# Mutational analysis of a minibinder against an FeS cluster biogenesis protein

The starting design was a 72-residue minibinder that lay with one strand and one helix against its target, an FeS cluster biogenesis domain-containing protein from Gammaproteobacteria. All structures and binding effects described here were computed and, however plausible, were not measured.

Target sequence: MSLVVTAEAVDHLKSALERNSDAAAIRLGVKTSGCSGYAYVVDYAQRPTEADIQIEIDGLKILIDPISESLLAGTKVDLKIEGVNRTLCFDNPNVVSECGCGESFAVGASVPL

Starting binder sequence: HPPDDEIVRLDVRVRGRDPDGREVTVRIRVPRVSRRRARRYIAFAIRLIREQLGGPGTIDLDVRIRRLRRPQ

Predicted starting complex, target first:
Amino acid sequence: MSLVVTAEAVDHLKSALERNSDAAAIRLGVKTSGCSGYAYVVDYAQRPTEADIQIEIDGLKILIDPISESLLAGTKVDLKIEGVNRTLCFDNPNVVSECGCGESFAVGASVPL
Amino acid sequence: HPPDDEIVRLDVRVRGRDPDGREVTVRIRVPRVSRRRARRYIAFAIRLIREQLGGPGTIDLDVRIRRLRRPQ
Repeated sequence: MSLVVTAEAVDHLKSALERNSDAAAIRLGVKTSGCSGYAYVVDYAQRPTEADIQIEIDGLKILIDPISESLLAGTKVDLKIEGVNRTLCFDNPNVVSECGCGESFAVGASVPL
Repeated sequence: HPPDDEIVRLDVRVRGRDPDGREVTVRIRVPRVSRRRARRYIAFAIRLIREQLGGPGTIDLDVRIRRLRRPQ
């Protein structure tokens, strides 16, 4: 897997978990979009499933469903800072998405599996 | 030596230290993975720790691989 999460994105996600006492991890995924593509999914999670891939980066726990793993390949998760605004950005060079990126979601991916 | 398509459980732990003494850690746990893909996850863990270090540093790598028996 070639997923990249920048140090800035790690710190942002750790802060988000601290503000949400009901969550212990971030779930990263990809779902099909009604715009003929894929969208990134970022959810809070309490517990991993038995099938989850678990990635811990400097205390941040990330859970990935095995189905989403290949679709996340080549994705860079970064933090965009504009003044006081901090927004997660997802950049995947394989993307030919028909759906626009949102601040927390965003981008369909071309899927060569 | 074991075949590349044998299914294993992988637990990779990487500790990185920069010259200033800052420590970062990465851990990747994969419940079911082929040995071929396990090697790719080890390389992935190294890339993740280098991204977090952002520069020169040393790393310690601990790889634990356990063969899976057929589930009962």

The binder's second strand paired with a target strand, forming backbone hydrogen bonds from Thr25, Arg27 and Arg29 to target Asp58, Glu56 and Gln54, respectively. Binder Val26, Ile28 and Val30 met a hydrophobic row of target Ile57, Ile55 and Ile53. The binder's helix covered the same row and the target's N-terminal segment through Tyr41, Phe44, Arg47, Leu48, Glu51 and Gln52, while its Arg37 formed a salt bridge with target Glu69.

Each variant carried mutations in the binder and was compared with the baseline, the best design up to that point.

## 1. V24A+V26I

Predicted affinity fell with V24A+V26I, and the starting design remained the baseline. Binder Ala24 only grazed target Asp58, against which valine had rested. Ile26 kept the contact with target Ile57, but binder Leu48 lost it, and binder Gln52 lost its hold on target Val5 and Ala7. The larger isoleucine may have crowded the helix, although the mutations were not tested separately.

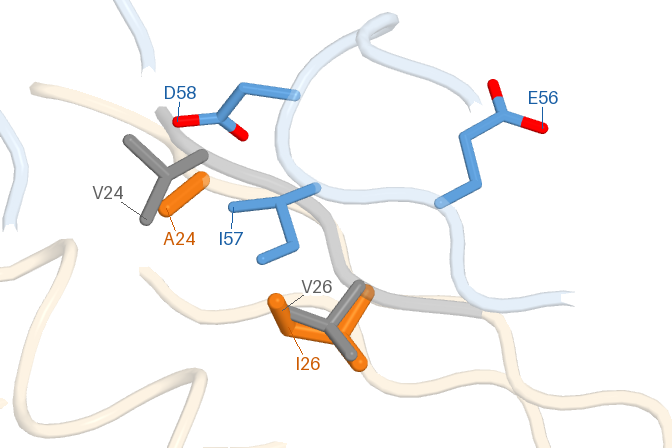
V26I and V24A beside target Glu56, Ile57 and Asp58, with old side chains in gray, new ones in orange and target residues in blue. Dashes in these pictures mark polar contacts in a single prediction; some don't hold up in repeat predictions, and the text doesn't count them.

## 2. E23D+V24N+R27E+E51V

E23D+V24N+R27E+E51V was a much poorer predicted binder and was dropped. It could not be placed reliably on the target, so its contacts were unknown. In the baseline, binder positions 23 and 24 lay by target Asp58, Arg27 paired with target Glu56, and Glu51 rested on target Val4 and Thr6. Repulsion between the new Glu27 and the acidic target strand was one possible cause.

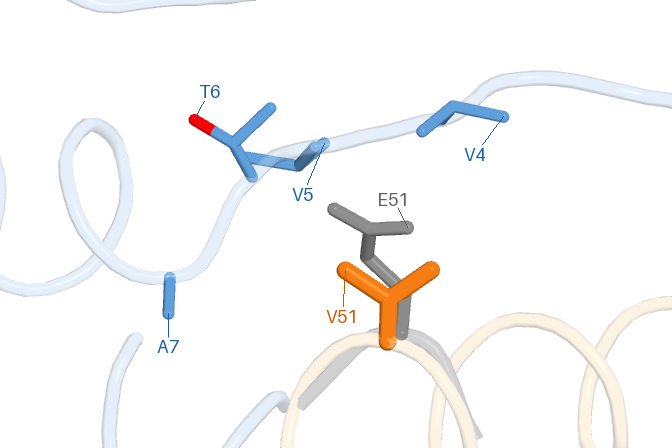
E51V next to target Val4, Val5, Thr6 and Ala7.

## 3. R27K+E51F

R27K+E51F came out far behind in the prediction. Binder Lys27 preserved the backbone bond to target Glu56, and Phe51 touched target Val4 and Thr6 as glutamate had. The losses lay nearby: hydrogen bonds from binder Arg29 to target Gln54 and from binder Arg47 to the target Met1 backbone, and the contact of binder Gln52 with target Ala7. The pair may therefore have unsettled neighbouring residues.

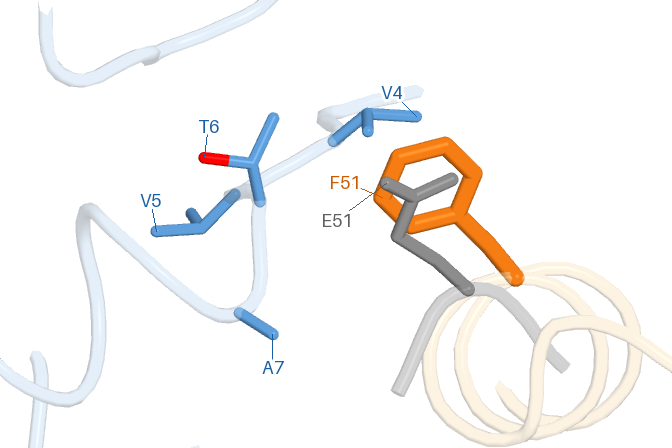
E51F alongside target Val4, Val5, Thr6 and Ala7.

## 4. D4E+V24A+I65M+P71L

With D4E+V24A+I65M+P71L, predicted affinity rose, and all four mutations entered the baseline. Binder positions 4, 65 and 71 had no lasting target contact before or after, and Ala24 again only brushed target Asp58. Binder Thr25 gained a further hydrogen bond to Asp58, and binder Arg29 formed a salt bridge with target Glu56. These bonds may have helped, but no single mutation could be credited. The presence of V24A here suggested, without proving, that V26I had been the liability in variant 1.

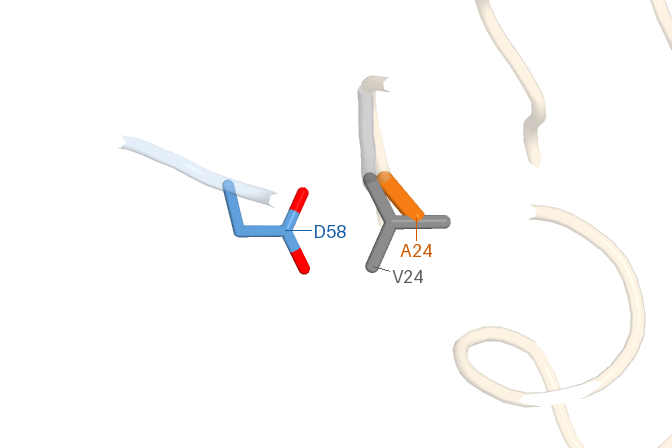
V24A beside target Asp58.

## 5. R27V+I28T

R27V+I28T was predicted to be very harmful and gave no dependable binding geometry. Binder Arg27 had paired with target Glu56, and Ile28 had lain against target Ile55. Threonine would bring a hydroxyl into that hydrophobic contact, while valine would remove a positive charge beside an acidic strand. Either could have contributed.

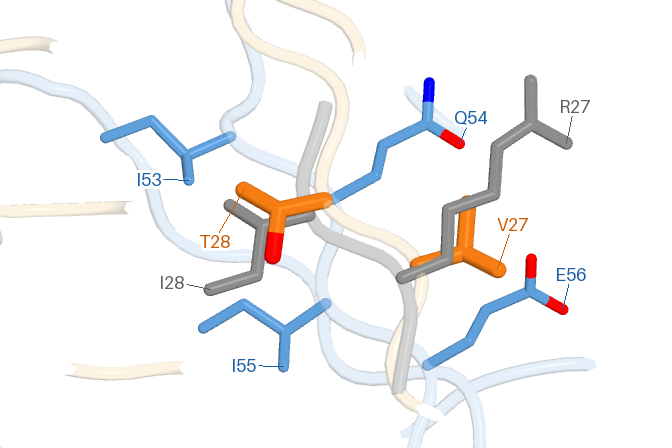
R27V and I28T, laid onto the baseline pose, with target Ile53, Gln54, Ile55 and Glu56.

## 6. I28L+F44D+L48E+E51D

The modelled interaction became much weaker with I28L+F44D+L48E+E51D, and the binder's placement was uncertain. Binder Ile28, Phe44 and Leu48 had together covered target Met1, Leu3, Ile55 and Ile57, with binder Glu51 on target Val4 and Thr6. Burying carboxylates at positions 44 and 48 against nonpolar side chains was probably costly, though their effect was not isolated.

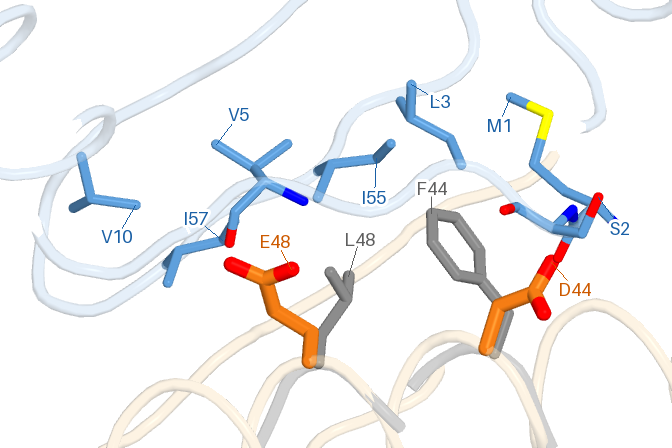
L48E and F44D, laid onto the baseline pose, near target Met1, Leu3, Val5, Ile55 and Ile57.

## 7. R47F

R47F alone lowered predicted affinity sharply. In this baseline, binder Arg47 only skimmed target Ser2 and Val4, whereas phenylalanine settled against Val4. Binder Phe44 also reached target Ser2, but binder Val26 lost target Ile57 and binder Glu51 lost target Thr6. Binder Gln52 traded its hydrogen bond to the target Val5 backbone for one to Asp58. The ring apparently gained its contact at the expense of the surrounding fit.

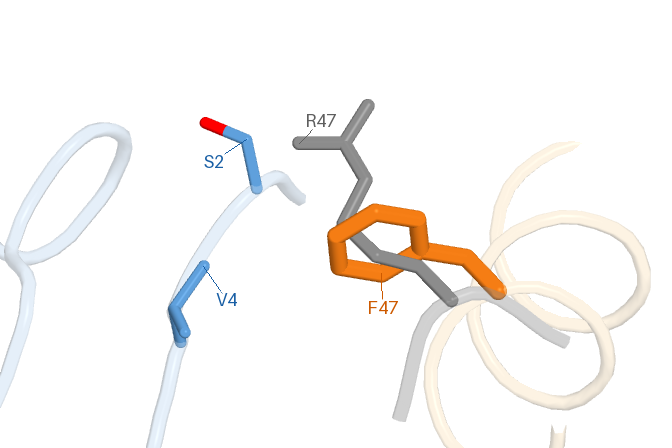
R47F next to target Ser2 and Val4.

## 8. P31I+E51Y

P31I+E51Y finished far behind the baseline in the prediction. Binder Pro31 had rested on target Ala51 and Asp52, whereas isoleucine met target Glu50 instead. Binder Tyr51 still touched target Val4 and Thr6, but the salt bridge from binder Arg29 to target Glu56 disappeared. Losing proline's rigidity may have loosened the end of the strand, or an aromatic residue at position 51 may have fitted poorly, as was also possible in variant 3.

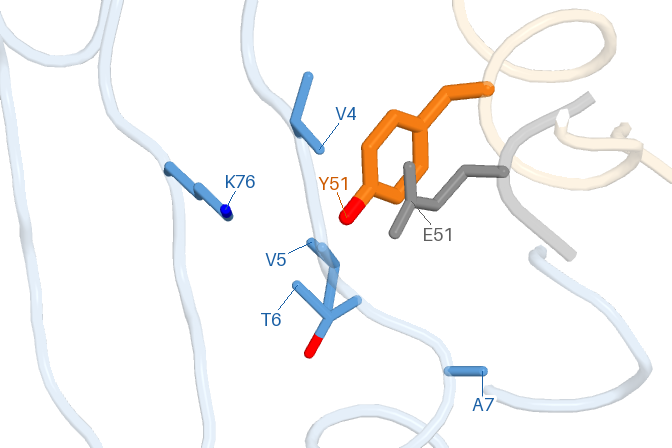
E51Y with target Val4, Val5, Thr6, Ala7 and Lys76.

## 9. R27L+P31D+R47M+E51L

Predicted affinity fell steeply for R27L+P31D+R47M+E51L, and no trustworthy complex emerged. The variant removed two binder arginines and put aspartate where Pro31 had met target Ala51 and Asp52. A poorer charge match with this acidic region was plausible, but there were no contacts from which to confirm it.

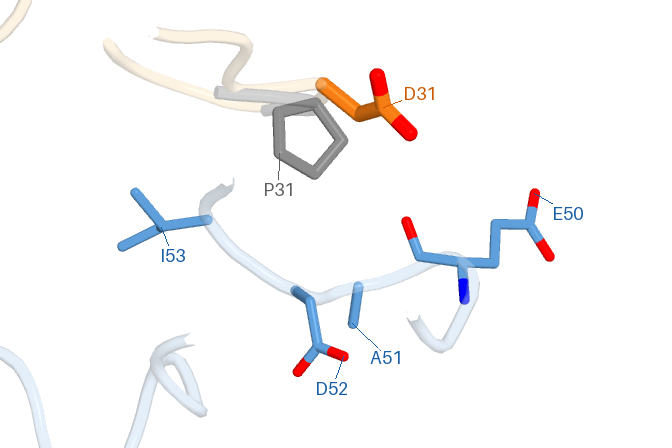
P31D, laid onto the baseline pose, beside target Glu50, Ala51, Asp52 and Ile53.

## 10. T25K+R40Q

T25K+R40Q was a poorer predicted binder than the baseline. Binder Lys25 kept threonine's backbone hydrogen bonds to target Asp58 but added no salt bridge, and Gln40 lost arginine's faint contact with target Met1. These small differences did not clearly explain the decline.

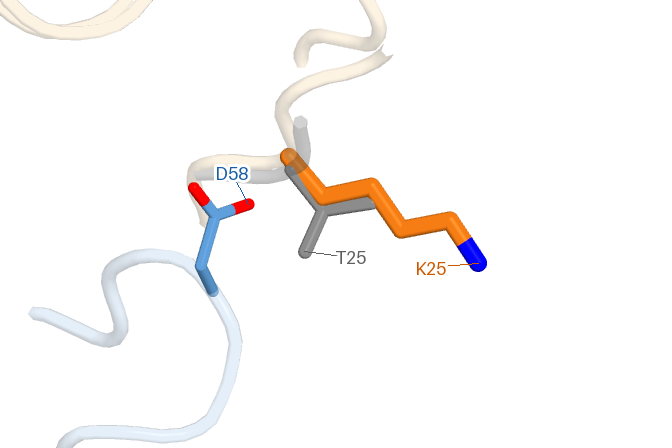
T25K next to target Asp58.

## 11. P31M+F44Y+L48I+Q52W

P31M+F44Y+L48I+Q52W greatly weakened the modelled interaction, leaving the bound arrangement unresolved. All four original residues had contacted the target. Binder Gln52 had hydrogen-bonded to the target Val5 backbone while touching Ala7 and Ile57, a role that bulky tryptophan was unlikely to reproduce. The other mutations may also have disturbed the fit.

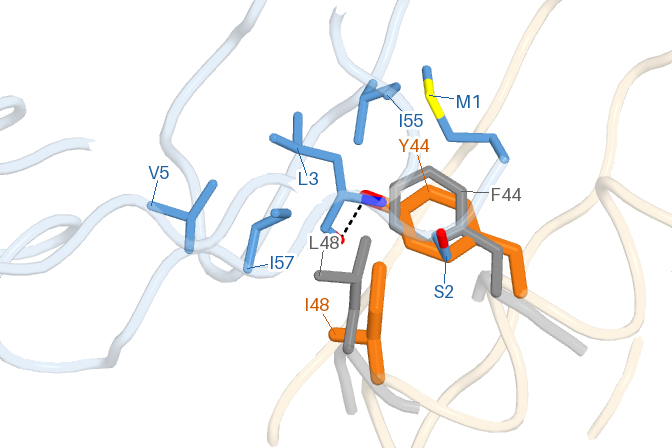
F44Y and L48I among target Met1, Ser2, Leu3, Val5, Ile55 and Ile57.

## 12. G57A

G57A came out ahead in the prediction and was carried forward. This binder loop position made no persistent target contact as either residue, and the salt bridge from binder Arg29 to target Glu56 was lost, so the contacts did not explain the gain. Alanine restricts the backbone more than glycine and may have steadied the loop.

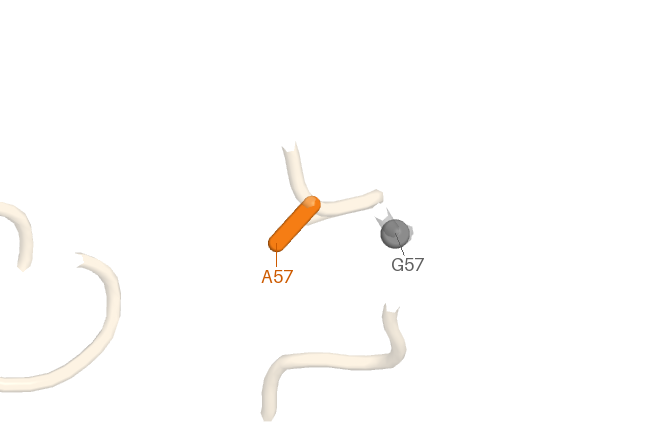
G57A in the binder, with no target residue close enough to be drawn.

## 13. T25Y+R27Y+V30I+Y41F

T25Y+R27Y+V30I+Y41F was predicted to be strongly harmful, and its position on the target could not be established. Phenylalanine lacked the hydroxyl through which binder Tyr41 had bonded to target Glu69. The other mutations altered the binder strand opposite target Asp58, Glu56 and Ile53, so the damage could have arisen in either strand or helix.

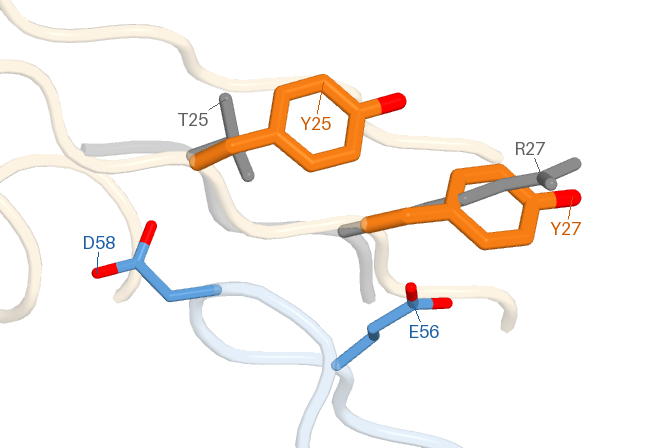
T25Y and R27Y, laid onto the baseline pose, with target Glu56 and Asp58.

## 14. A24S+F44N

The modelled interaction grew stronger with A24S+F44N, which became the baseline. Binder Ser24 formed a hydrogen bond to target Asp58, which alanine had scarcely reached. Asn44 gave up phenylalanine's contacts with target Met1 and Ile55, lay against Ser2 and Leu3, and hydrogen-bonded to the Leu3 backbone. Binder Arg47 and Leu48 gained contact with target Val4, although binder Thr25 and Arg47 each lost a hydrogen bond.

A neutral amide can donate and accept hydrogen bonds, which may have suited the target's loop backbone better than the charged aspartate in variant 6. Neither mutation was tested alone, so their shares in the gain remained unknown.

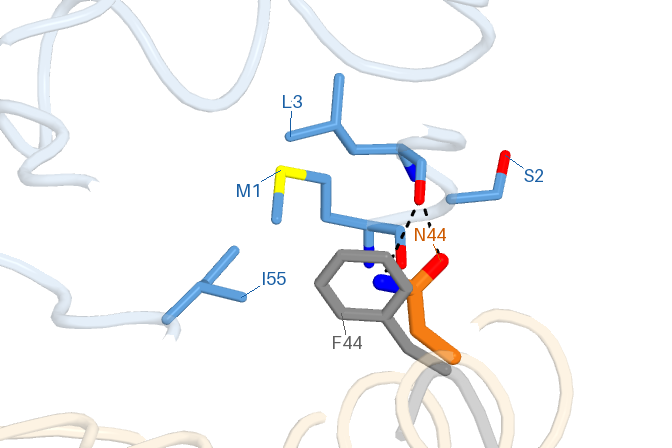
F44N beside target Met1, Ser2, Leu3 and Ile55.

## 15. D18L+V30A

D18L+V30A was predicted to be harmless but brought no clear gain and was not kept. Binder position 18 had no stable target contact in either form, and Ala30 retained little of valine's contact with target Ile53. This end of the hydrophobic row appeared to tolerate a smaller side chain, unless D18L offset a loss.

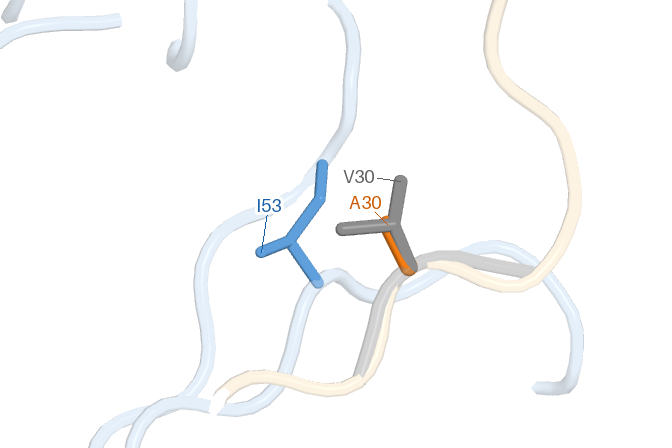
V30A next to target Ile53.

## 16. Y41R+L48F

Y41R+L48F was a far poorer predicted binder, with no reliable placement, and the baseline stood. Binder Tyr41 had combined contacts to target Met1 and Ile53 with a hydrogen bond to Glu69. Arginine might complement that glutamate but would be a poor substitute for the ring. Phenylalanine may also have been too large for the space that binder Leu48 filled between target Val4 and Ile57.

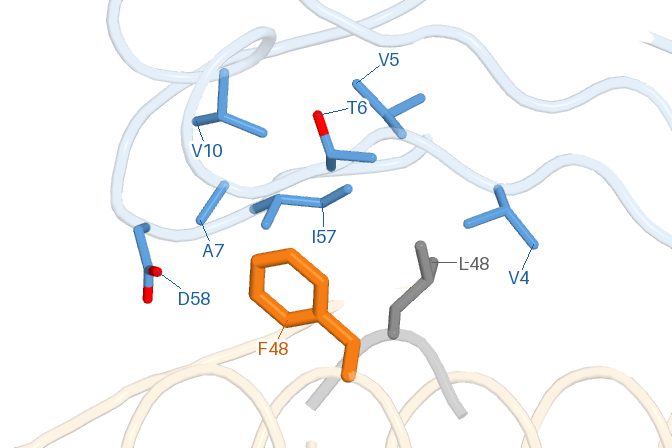
L48F among target Val4, Val5, Thr6, Ala7, Val10, Ile57 and Asp58.

## Final design and target preferences

The best design was variant 14, a far better predicted binder than the start, with a confidently modelled interface. Relative to the starting sequence, it carried D4E+V24S+F44N+G57A+I65M+P71L.

Final binder sequence: HPPEDEIVRLDVRVRGRDPDGRESTVRIRVPRVSRRRARRYIANAIRLIREQLGGPATIDLDVRMRRLRRLQ

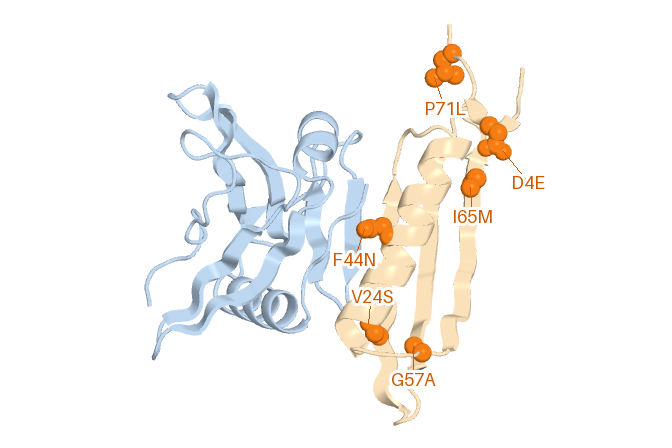
The whole final complex, with the target in pale blue, the binder in pale orange and side chains that differ from the start as orange spheres.

The predictions favored a binder strand whose positions 25, 27 and 29 paired with the target backbone, with aliphatic residues at 26 and 28 facing target Ile57 and Ile55. Position 30 appeared more forgiving. A small hydrogen-bonding residue at 24 suited target Asp58, and proline at 31 met the target loop at the other end. Every variant replacing binder Arg27 or Pro31 fell far behind, though always with other mutations present.

On the binder helix, the favored arrangement had Arg37 and Tyr41 engaging target Glu69, and leucine at 48 between target Val4 and Ile57. Neutral amides at 44 and 52 bonded to the target's N-terminal backbone, with binder Arg47 and Glu51 retained alongside. Away from the interface, alanine was preferred to glycine at binder position 57.

The clearest substitution to avoid was phenylalanine at 47. Evidence from combined mutations also weighed against new aromatic residues at 48, 51 and 52, acidic residues at 27, 31, 44 and 48, and a polar residue at 28. Overall, the predictions favored a closely fitted aliphatic centre bordered by polar side chains that could bond to the target's backbone and carboxylates.